Biochemist: This site on 5-formyltetrahydrofolate cyclo-ligase from Melissococcus plutonius mixes greasy side chains with acidic and basic ones, so a binder has to cover hydrophobic surface without stranding charges away from water. We start from a 65-residue minibinder.

The target sequence is: MKKDELCILGLENLKRLRQHPTIKATKEAAIYSAFFASDYWREAQIIGAIRPLPFEFNMTRLFEEAFKVRKIIALPKVMREKQLIFHEVVSDSAFEKNSLGIEEPKSSNLWIPKEKLDLIIVPGIIFNLSGFRIGFGGGYYDRFLKNYSGKTCSFVFNEQIFENWQPEIFDQPVQKLFIDKLGGKNE

The starting binder is: QSFFSSDDDDDERIFKLLRALVKYESGGKDLSELKRLFKENRDLIEFVKRFLIAFGKDDLLDELI

Structure prediction before any mutation:
């Protein structure tokens, strides 16, 4: 199956999951339970997170828990020429509503060097069990991760797992997938 | 949440735009068709802007807005 066809299938699965918010929340709780019990959470001090869209994994609980234990959250900003940088959020700030009505922590102008990020949570539309991803092309995270020596993980709904594809030679897998175990397979 | 609320028509329009973006990025199709779809769905532009920014397609956003 071609990668664009897989990406469309992944978007359809996320659309269906979005239409069942109680199921989505249950899957998120299971993923968070595993993550907060892991060494990935315990050992990380500075975490590169994502700014989720409403159909993506809800990151609010991550932000809240990090602030409680004084871990640092950094959020990505895409620069021209497909470069990523991460900006620290203000650790004790109230959440702000963005233009879409979603509450997010307030970002600062303080960027975090790649080597200071202890853990990066990597987004994607499709994942395989080996930790490779399909997103919206461009390879922003694959490029960013090429020279990154810290830890990587992803929060993945079972509906995003597909095995029948090949990653590109220069793609970078994430080290750990936190997958919910409540759904069926999406083969 | 009003942009992804329980309205099935809004969800269908949003995902139609997202599917068109995926096909454009993978196939290099004519940008004109994508611009027409965005023009027909201008009320959803804020959501699609958020999606494009999240996946690093800021330059495509400039072409579509």
């Amino acid at each position: 199956m071609k990668k664009d066809e897989l990406c469309i299938l992944g978007l359809e699965n996320l659309k269906r999951l979005r239409q069942h918010p109680t199921i989505k929340a249950t899957k998120e709780a299971a993923i968070y339970s595993a993550f907060f019990a892991s060494d990935y959470w315990r050992e990380a001090q500075i975490i590169g997170a994502i700014r989720p869209l409403p159909f993506e994994f809800n990151m609010t609980r991550l932000f809240e828990e990090a602030f409680k234990v004084r871990k640092i959250i950094a959020l990505p900003k895409v620069m021209r020429e497909k470069q990523l940088i991460f900006h620290e959020v203000v650790s004790d700030s109230a959440f702000e509503k963005n233009s879409l009505g979603i509450e997010e922590p307030k970002s600062s102008n303080l960027w975090i060097p790649k080597e200071k990020l202890d853990l990066i949570i990597v987004p994607g539309i499709i994942f395989n069990l080996s930790g490779f991803r399909i997103g919206f092309g461009g390879g922003y995270y694959d490029r960013f991760l090429k020279n990154y020596s810290g830890k990587t993980c992803s929060f993945v709904f079972n509906e995003q797992i597909f095995e029948n594809w090949q990653p590109e030679i220069f793609d970078q897998p994430v080290q750990k997938l936190f997958i919910d175990k409540l759904g069926g397979k999406n083969e | 949440q009003s942009f992804f609320s329980s309205d099935d028509d809004d969800d269908e329009r949003i995902f139609k735009l997202l599917r068109a973006l995926v096909k454009y990025e993978s196939g290099g199709k004519d940008l004109s068709e994508l611009k027409r779809l965005f023009k027909e769905n201008r009320d959803l532009i804020e959501f699609v802007k958020r999606f494009l920014i999240a996946f690093g397609k800021d330059d495509l956003l400039d072409e579509l807005i």

Structural biologist: Every structure and outcome here is computed, and none has been tested at the bench. Initially, the binder's first helix lies against the target helix bearing Asp4, Ile8, Leu11 and Lys15, while its third helix meets target loops around Leu53 and Phe136. Each trial modifies the best design so far, the parent sequence.

Biochemist: Where does F15V stand relative to the parent sequence?

Structural biologist: Behind it in predicted binding, so Phe15 stays. This first-helix residue rests against the target's Leu11, Lys15 and Phe55. Short, branched valine may not reach across that patch, but the variant has no reliable modelled placement to confirm this.

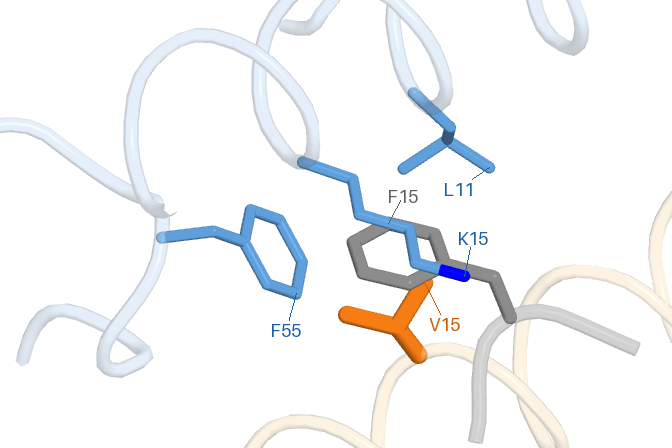
F15V beside target Leu11, Lys15 and Phe55, with the old side chain gray, the new one orange and target residues blue. In every panel, a dashed line is a polar contact in that particular model; some don't hold up in repeat predictions, and the text doesn't count them.

Biochemist: Would I53Y/A54R disrupt binding?

Structural biologist: No, it is predicted to enhance binding, and both substitutions carry forward. In the third helix, Ile53 only grazes target Val78, whereas tyrosine lies against the target's Val78, Leu100, Ile102 and Glu104 and hydrogen-bonds to Asn98. Binder Ala54 has no stable partner, but arginine reaches the target's Ile50, Arg51 backbone and Glu56 carboxylate. The binder shifts, and its Arg50 loses a salt bridge to target Glu104. The longer side chains probably fill unused space, though their contributions cannot be separated.

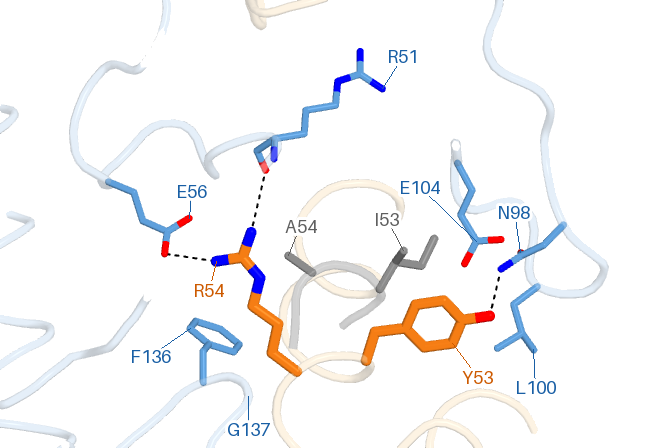
I53Y/A54R with target residues including Arg51, Glu56, Asn98, Leu100 and Glu104.

Biochemist: Is I14L/G28K likely to make the binder stickier?

Structural biologist: Yes, it is predicted to be stickier and becomes the parent sequence. Binder position 14 makes no lasting target contact either way. Loop residue 28, previously unengaged, now forms salt bridges with target Asp4 and Glu5. Lysine suits that acidic patch, but the gain could also come from replacing a flexible glycine or from leucine stabilizing the first helix.

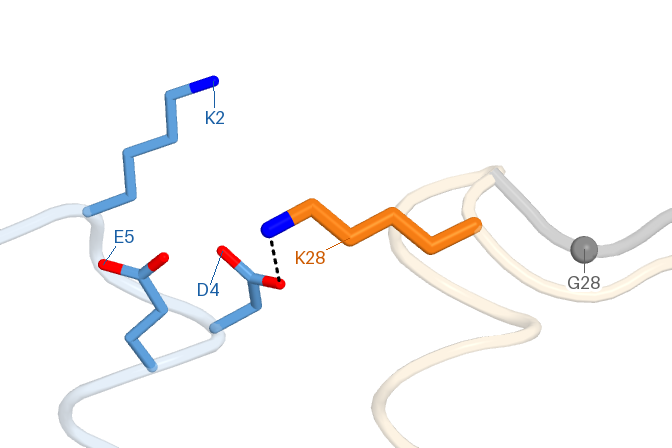
G28K near target Lys2, Asp4 and Glu5.

Biochemist: How does V22Y/K28W compare with the parent sequence?

Structural biologist: It falls behind in the predictions and is dropped. First-helix Val22 fits against target Asp4, Cys7 and Ile8. Tyrosine gives up Asp4 and reaches the target's Leu11, Phe136 and Gly135 backbone, while tryptophan loses the lysine's contacts. The ring at 22 may be too bulky despite its new partners, but neither substitution is isolated.

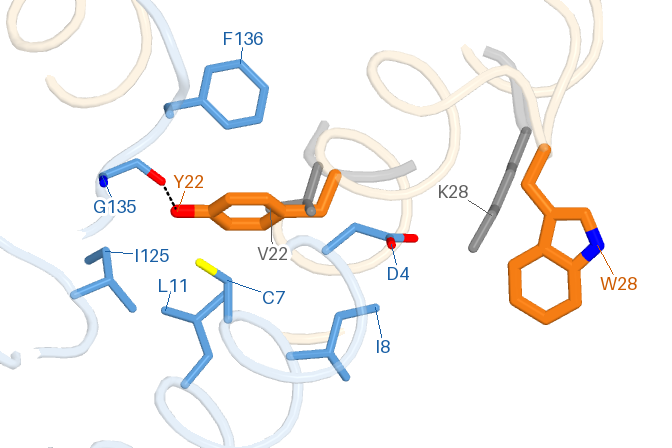
V22Y/K28W with target residues including Asp4, Cys7, Ile8, Leu11, Gly135 and Phe136.

Biochemist: Would D7Y/K28L disrupt binding?

Structural biologist: Yes, modelled binding suffers, and neither is kept. Tyrosine replaces an unengaged loop aspartate and only brushes target Arg18 and Pro54. Leucine barely reaches target Asp4 and cannot form the lysine's salt bridges. Both trade charge for poorly buried hydrophobic surface, which may be the cost.

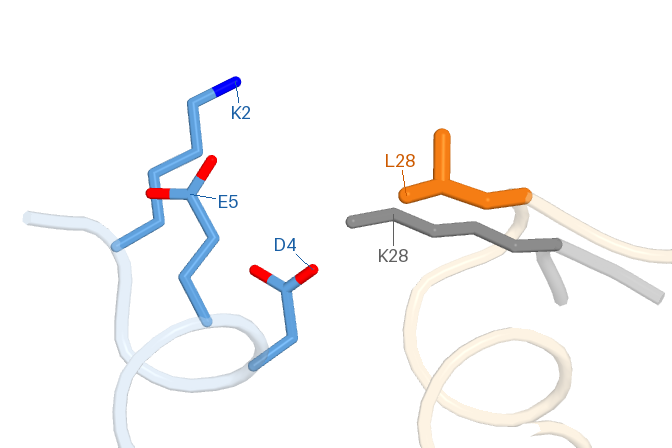
K28L near target Lys2, Asp4 and Glu5.

Biochemist: Is K28N likely to make it stickier?

Structural biologist: No, predicted binding is about unchanged, and Lys28 stays. Asparagine loses the bridges to target Asp4 and Glu5, while binder Glu25 gains target Phe136 and binder Phe55 gains target Ile125 and Gly138. Either those contacts compensate or the bridges contribute little.

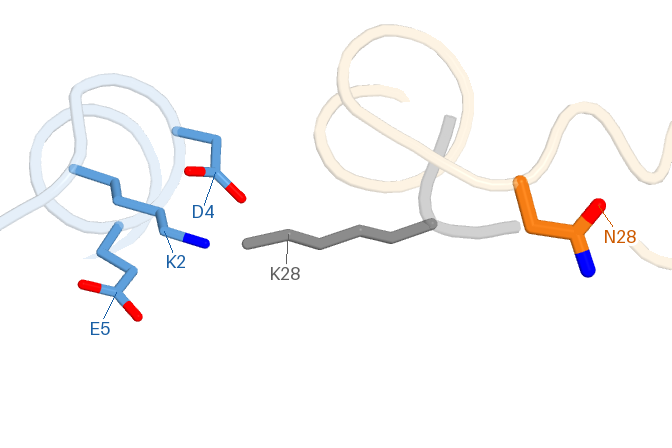
K28N near target Lys2, Asp4 and Glu5.

Biochemist: Where does F15L/S26M stand?

Structural biologist: Behind the parent sequence as computed, so it is set aside. Leucine keeps the target's Leu11 and Lys15 and adds its Glu12, but misses its Phe55. At the first helix's end, methionine exchanges serine's hydrogen bond to target Asp4 for broader packing, and binder Lys28 loses its bridge to that aspartate. Either substitution could be responsible.

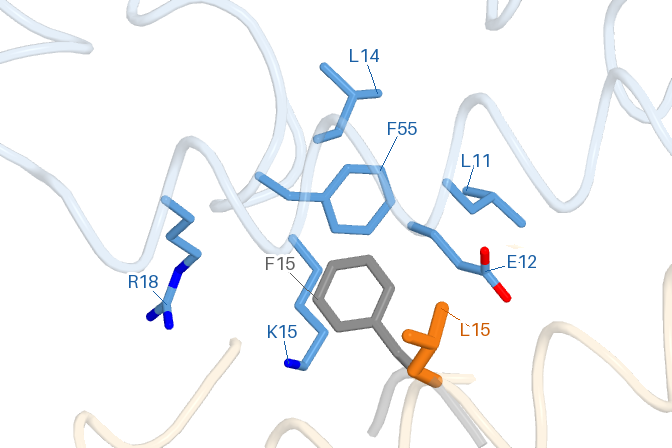
F15L with target residues including Leu11, Glu12, Lys15 and Phe55.

Biochemist: Would D11E/S26K disrupt binding?

Structural biologist: Yes, severely in the predictions, and the parent sequence stands. First-helix position 11 bridges to target Arg18 with either acid. Lysine at 26 touches target Asp4 without serine's hydrogen bond, binder Lys28 loses its Asp4 bridge, and the binder shifts. A long side chain may fit poorly here even with a complementary charge, although D11E could share the blame.

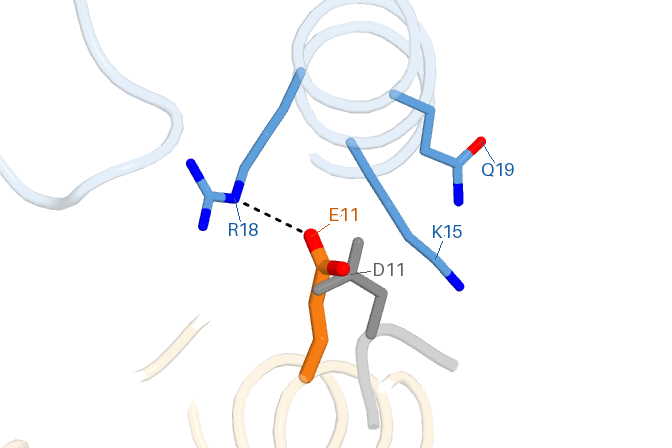
D11E beside target Lys15, Arg18 and Gln19.

Biochemist: Is F4Q/F15Q likely to be stickier?

Structural biologist: No, binding is expected to stay about level, and neither is adopted. Binder loop position 4 loses contact with target Arg18. Glutamine at 15 loses target Phe55 but lies along the target's Leu11, Glu12 and Lys15, hydrogen-bonding to the Leu11 backbone. That bond may make up for the missing ring.

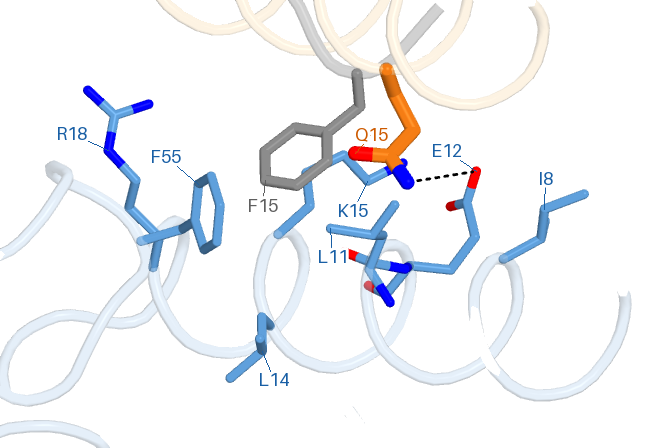
F15Q with target residues including Leu11, Glu12, Lys15 and Phe55.

Biochemist: Where does D11E/F51G fall relative to the parent sequence?

Structural biologist: Behind it in predicted binding, so it is discarded. Glutamate again preserves the bridge to target Arg18. Third-helix Phe51 nestles among the target's Leu53, Phe55 and Phe136, whereas glycine scarcely meets Leu53. An emptied hydrophobic cluster and a floppier helix are plausible causes, though D11E is never tested alone.

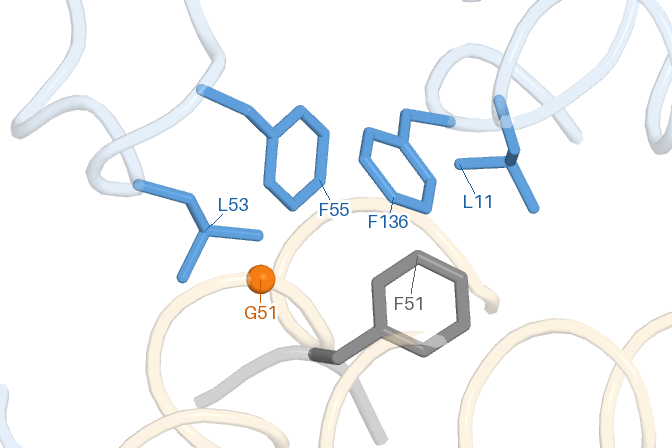
F51G among target Leu11, Leu53, Phe55 and Phe136.

Biochemist: Would F4W disrupt binding?

Structural biologist: No, modelled binding looks undisturbed, and Phe4 remains. Tryptophan fails to hold phenylalanine's contact with target Arg18, which suggests that this contact matters little.

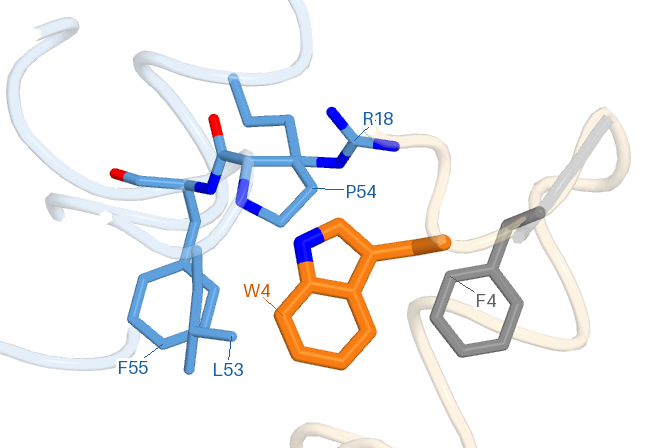
F4W near target Arg18, Leu53, Pro54 and Phe55, with the old binder laid onto the new pose.

Biochemist: Is F4I/V22A likely to make the binder stickier?

Structural biologist: No, it is predicted to be less sticky and is not kept. Isoleucine only skims target Arg18. Alanine touches target Ile8 and Phe136 but loses Asp4 and Cys7, and binder Lys28 loses its Asp4 bridge. Since position 4 tolerates other changes, I suspect the smaller residue at 22.

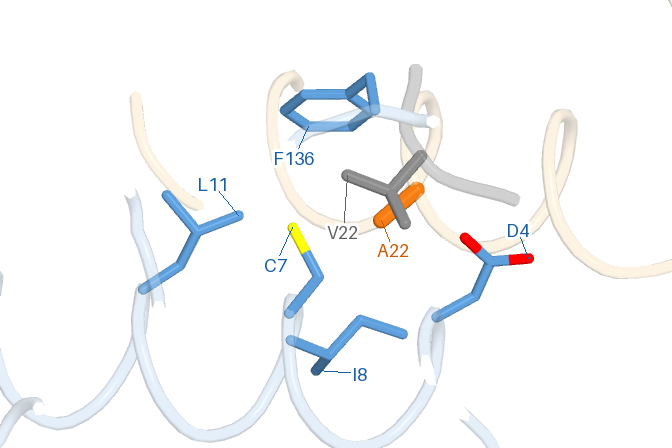
V22A among target Asp4, Cys7, Ile8, Leu11 and Phe136.

Biochemist: Where does D58L stand?

Structural biologist: Far ahead in predicted binding, and it becomes the parent sequence. In the fourth helix, Asp58 hardly reaches target Leu100, whereas leucine settles against target Val78 and Arg80. It probably buries valine and the hydrocarbon part of arginine without the cost of desolvating a carboxylate. Binder Glu25, Phe55 and Gly56 also gain contacts with target Phe136, Ile125 and Tyr140, respectively.

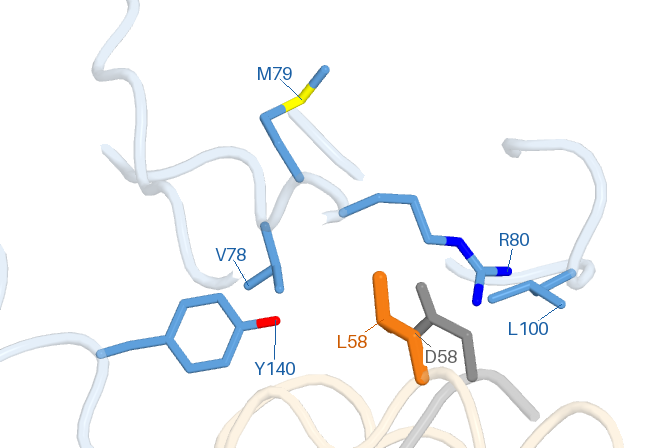
D58L near target Val78, Met79, Arg80, Leu100 and Tyr140.

Biochemist: Would S2F/S26A disrupt binding?

Structural biologist: No, computed binding is about the same, so the parent sequence is retained. Binder position 2 has no persistent partner before or after. Alanine still touches target Asp4 without serine's hydrogen bond, suggesting that small size matters more than that bond.

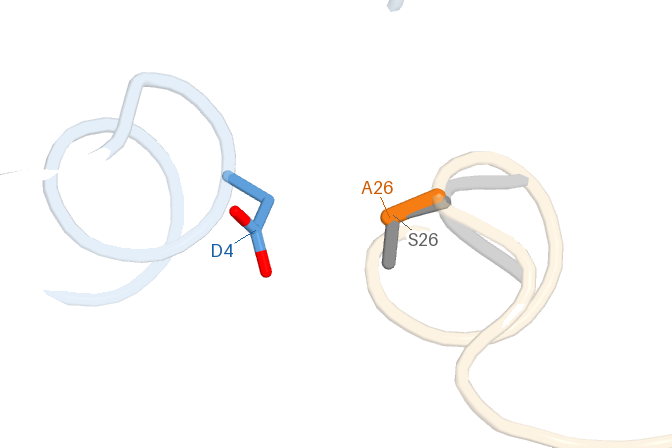
S26A beside target Asp4.

Biochemist: Is Q1S/K23R likely to be stickier?

Structural biologist: No, binding is predicted to be essentially unchanged, and neither carries forward. The binder's first residue stays unengaged, and arginine in the first helix leans on target Ile8 as lysine does, preserving both charge and a long hydrocarbon stem.

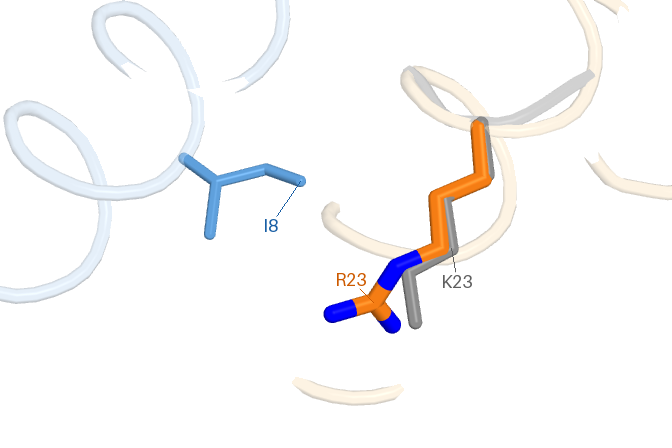
K23R beside target Ile8.

Biochemist: Which design comes out best overall?

Structural biologist: The one carrying I14L/G28K/I53Y/A54R/D58L. It is predicted to bind far better than the start, with a confidently modelled interface.

Its sequence is: QSFFSSDDDDDERLFKLLRALVKYESGKKDLSELKRLFKENRDLIEFVKRFLYRFGKLDLLDELI

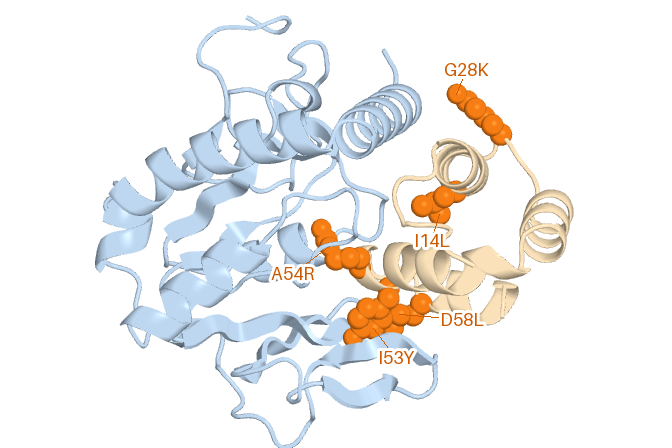
The whole final complex, with the target pale blue, the binder pale orange and side chains that differ from the start as orange spheres.

Biochemist: What does this target want from a binder?

Structural biologist: The predictions favor a hydrophobic center, with binder Phe15, Leu18 and Phe51 covering the target's Leu11, Leu53, Phe55 and Phe136, and a medium-sized Val22 against target Cys7 and Ile8. They favor extending that surface to target Val78 and Arg80 through Leu58, the clearest single gain. Binder Tyr53 and Arg54, favored as a pair, combine packing with polar contacts to target Glu104 and Glu56.

Near target Asp4, they favor a small residue at binder position 26 and a polar one, lysine or asparagine, at 28. The binder's amino terminus looks tolerant. They disfavor valine at 15, although glutamine appears acceptable there. With less certainty, because these substitutions come in pairs, they also disfavor glycine at 51, alanine or tyrosine at 22, long side chains at 26 and greasy ones at 28.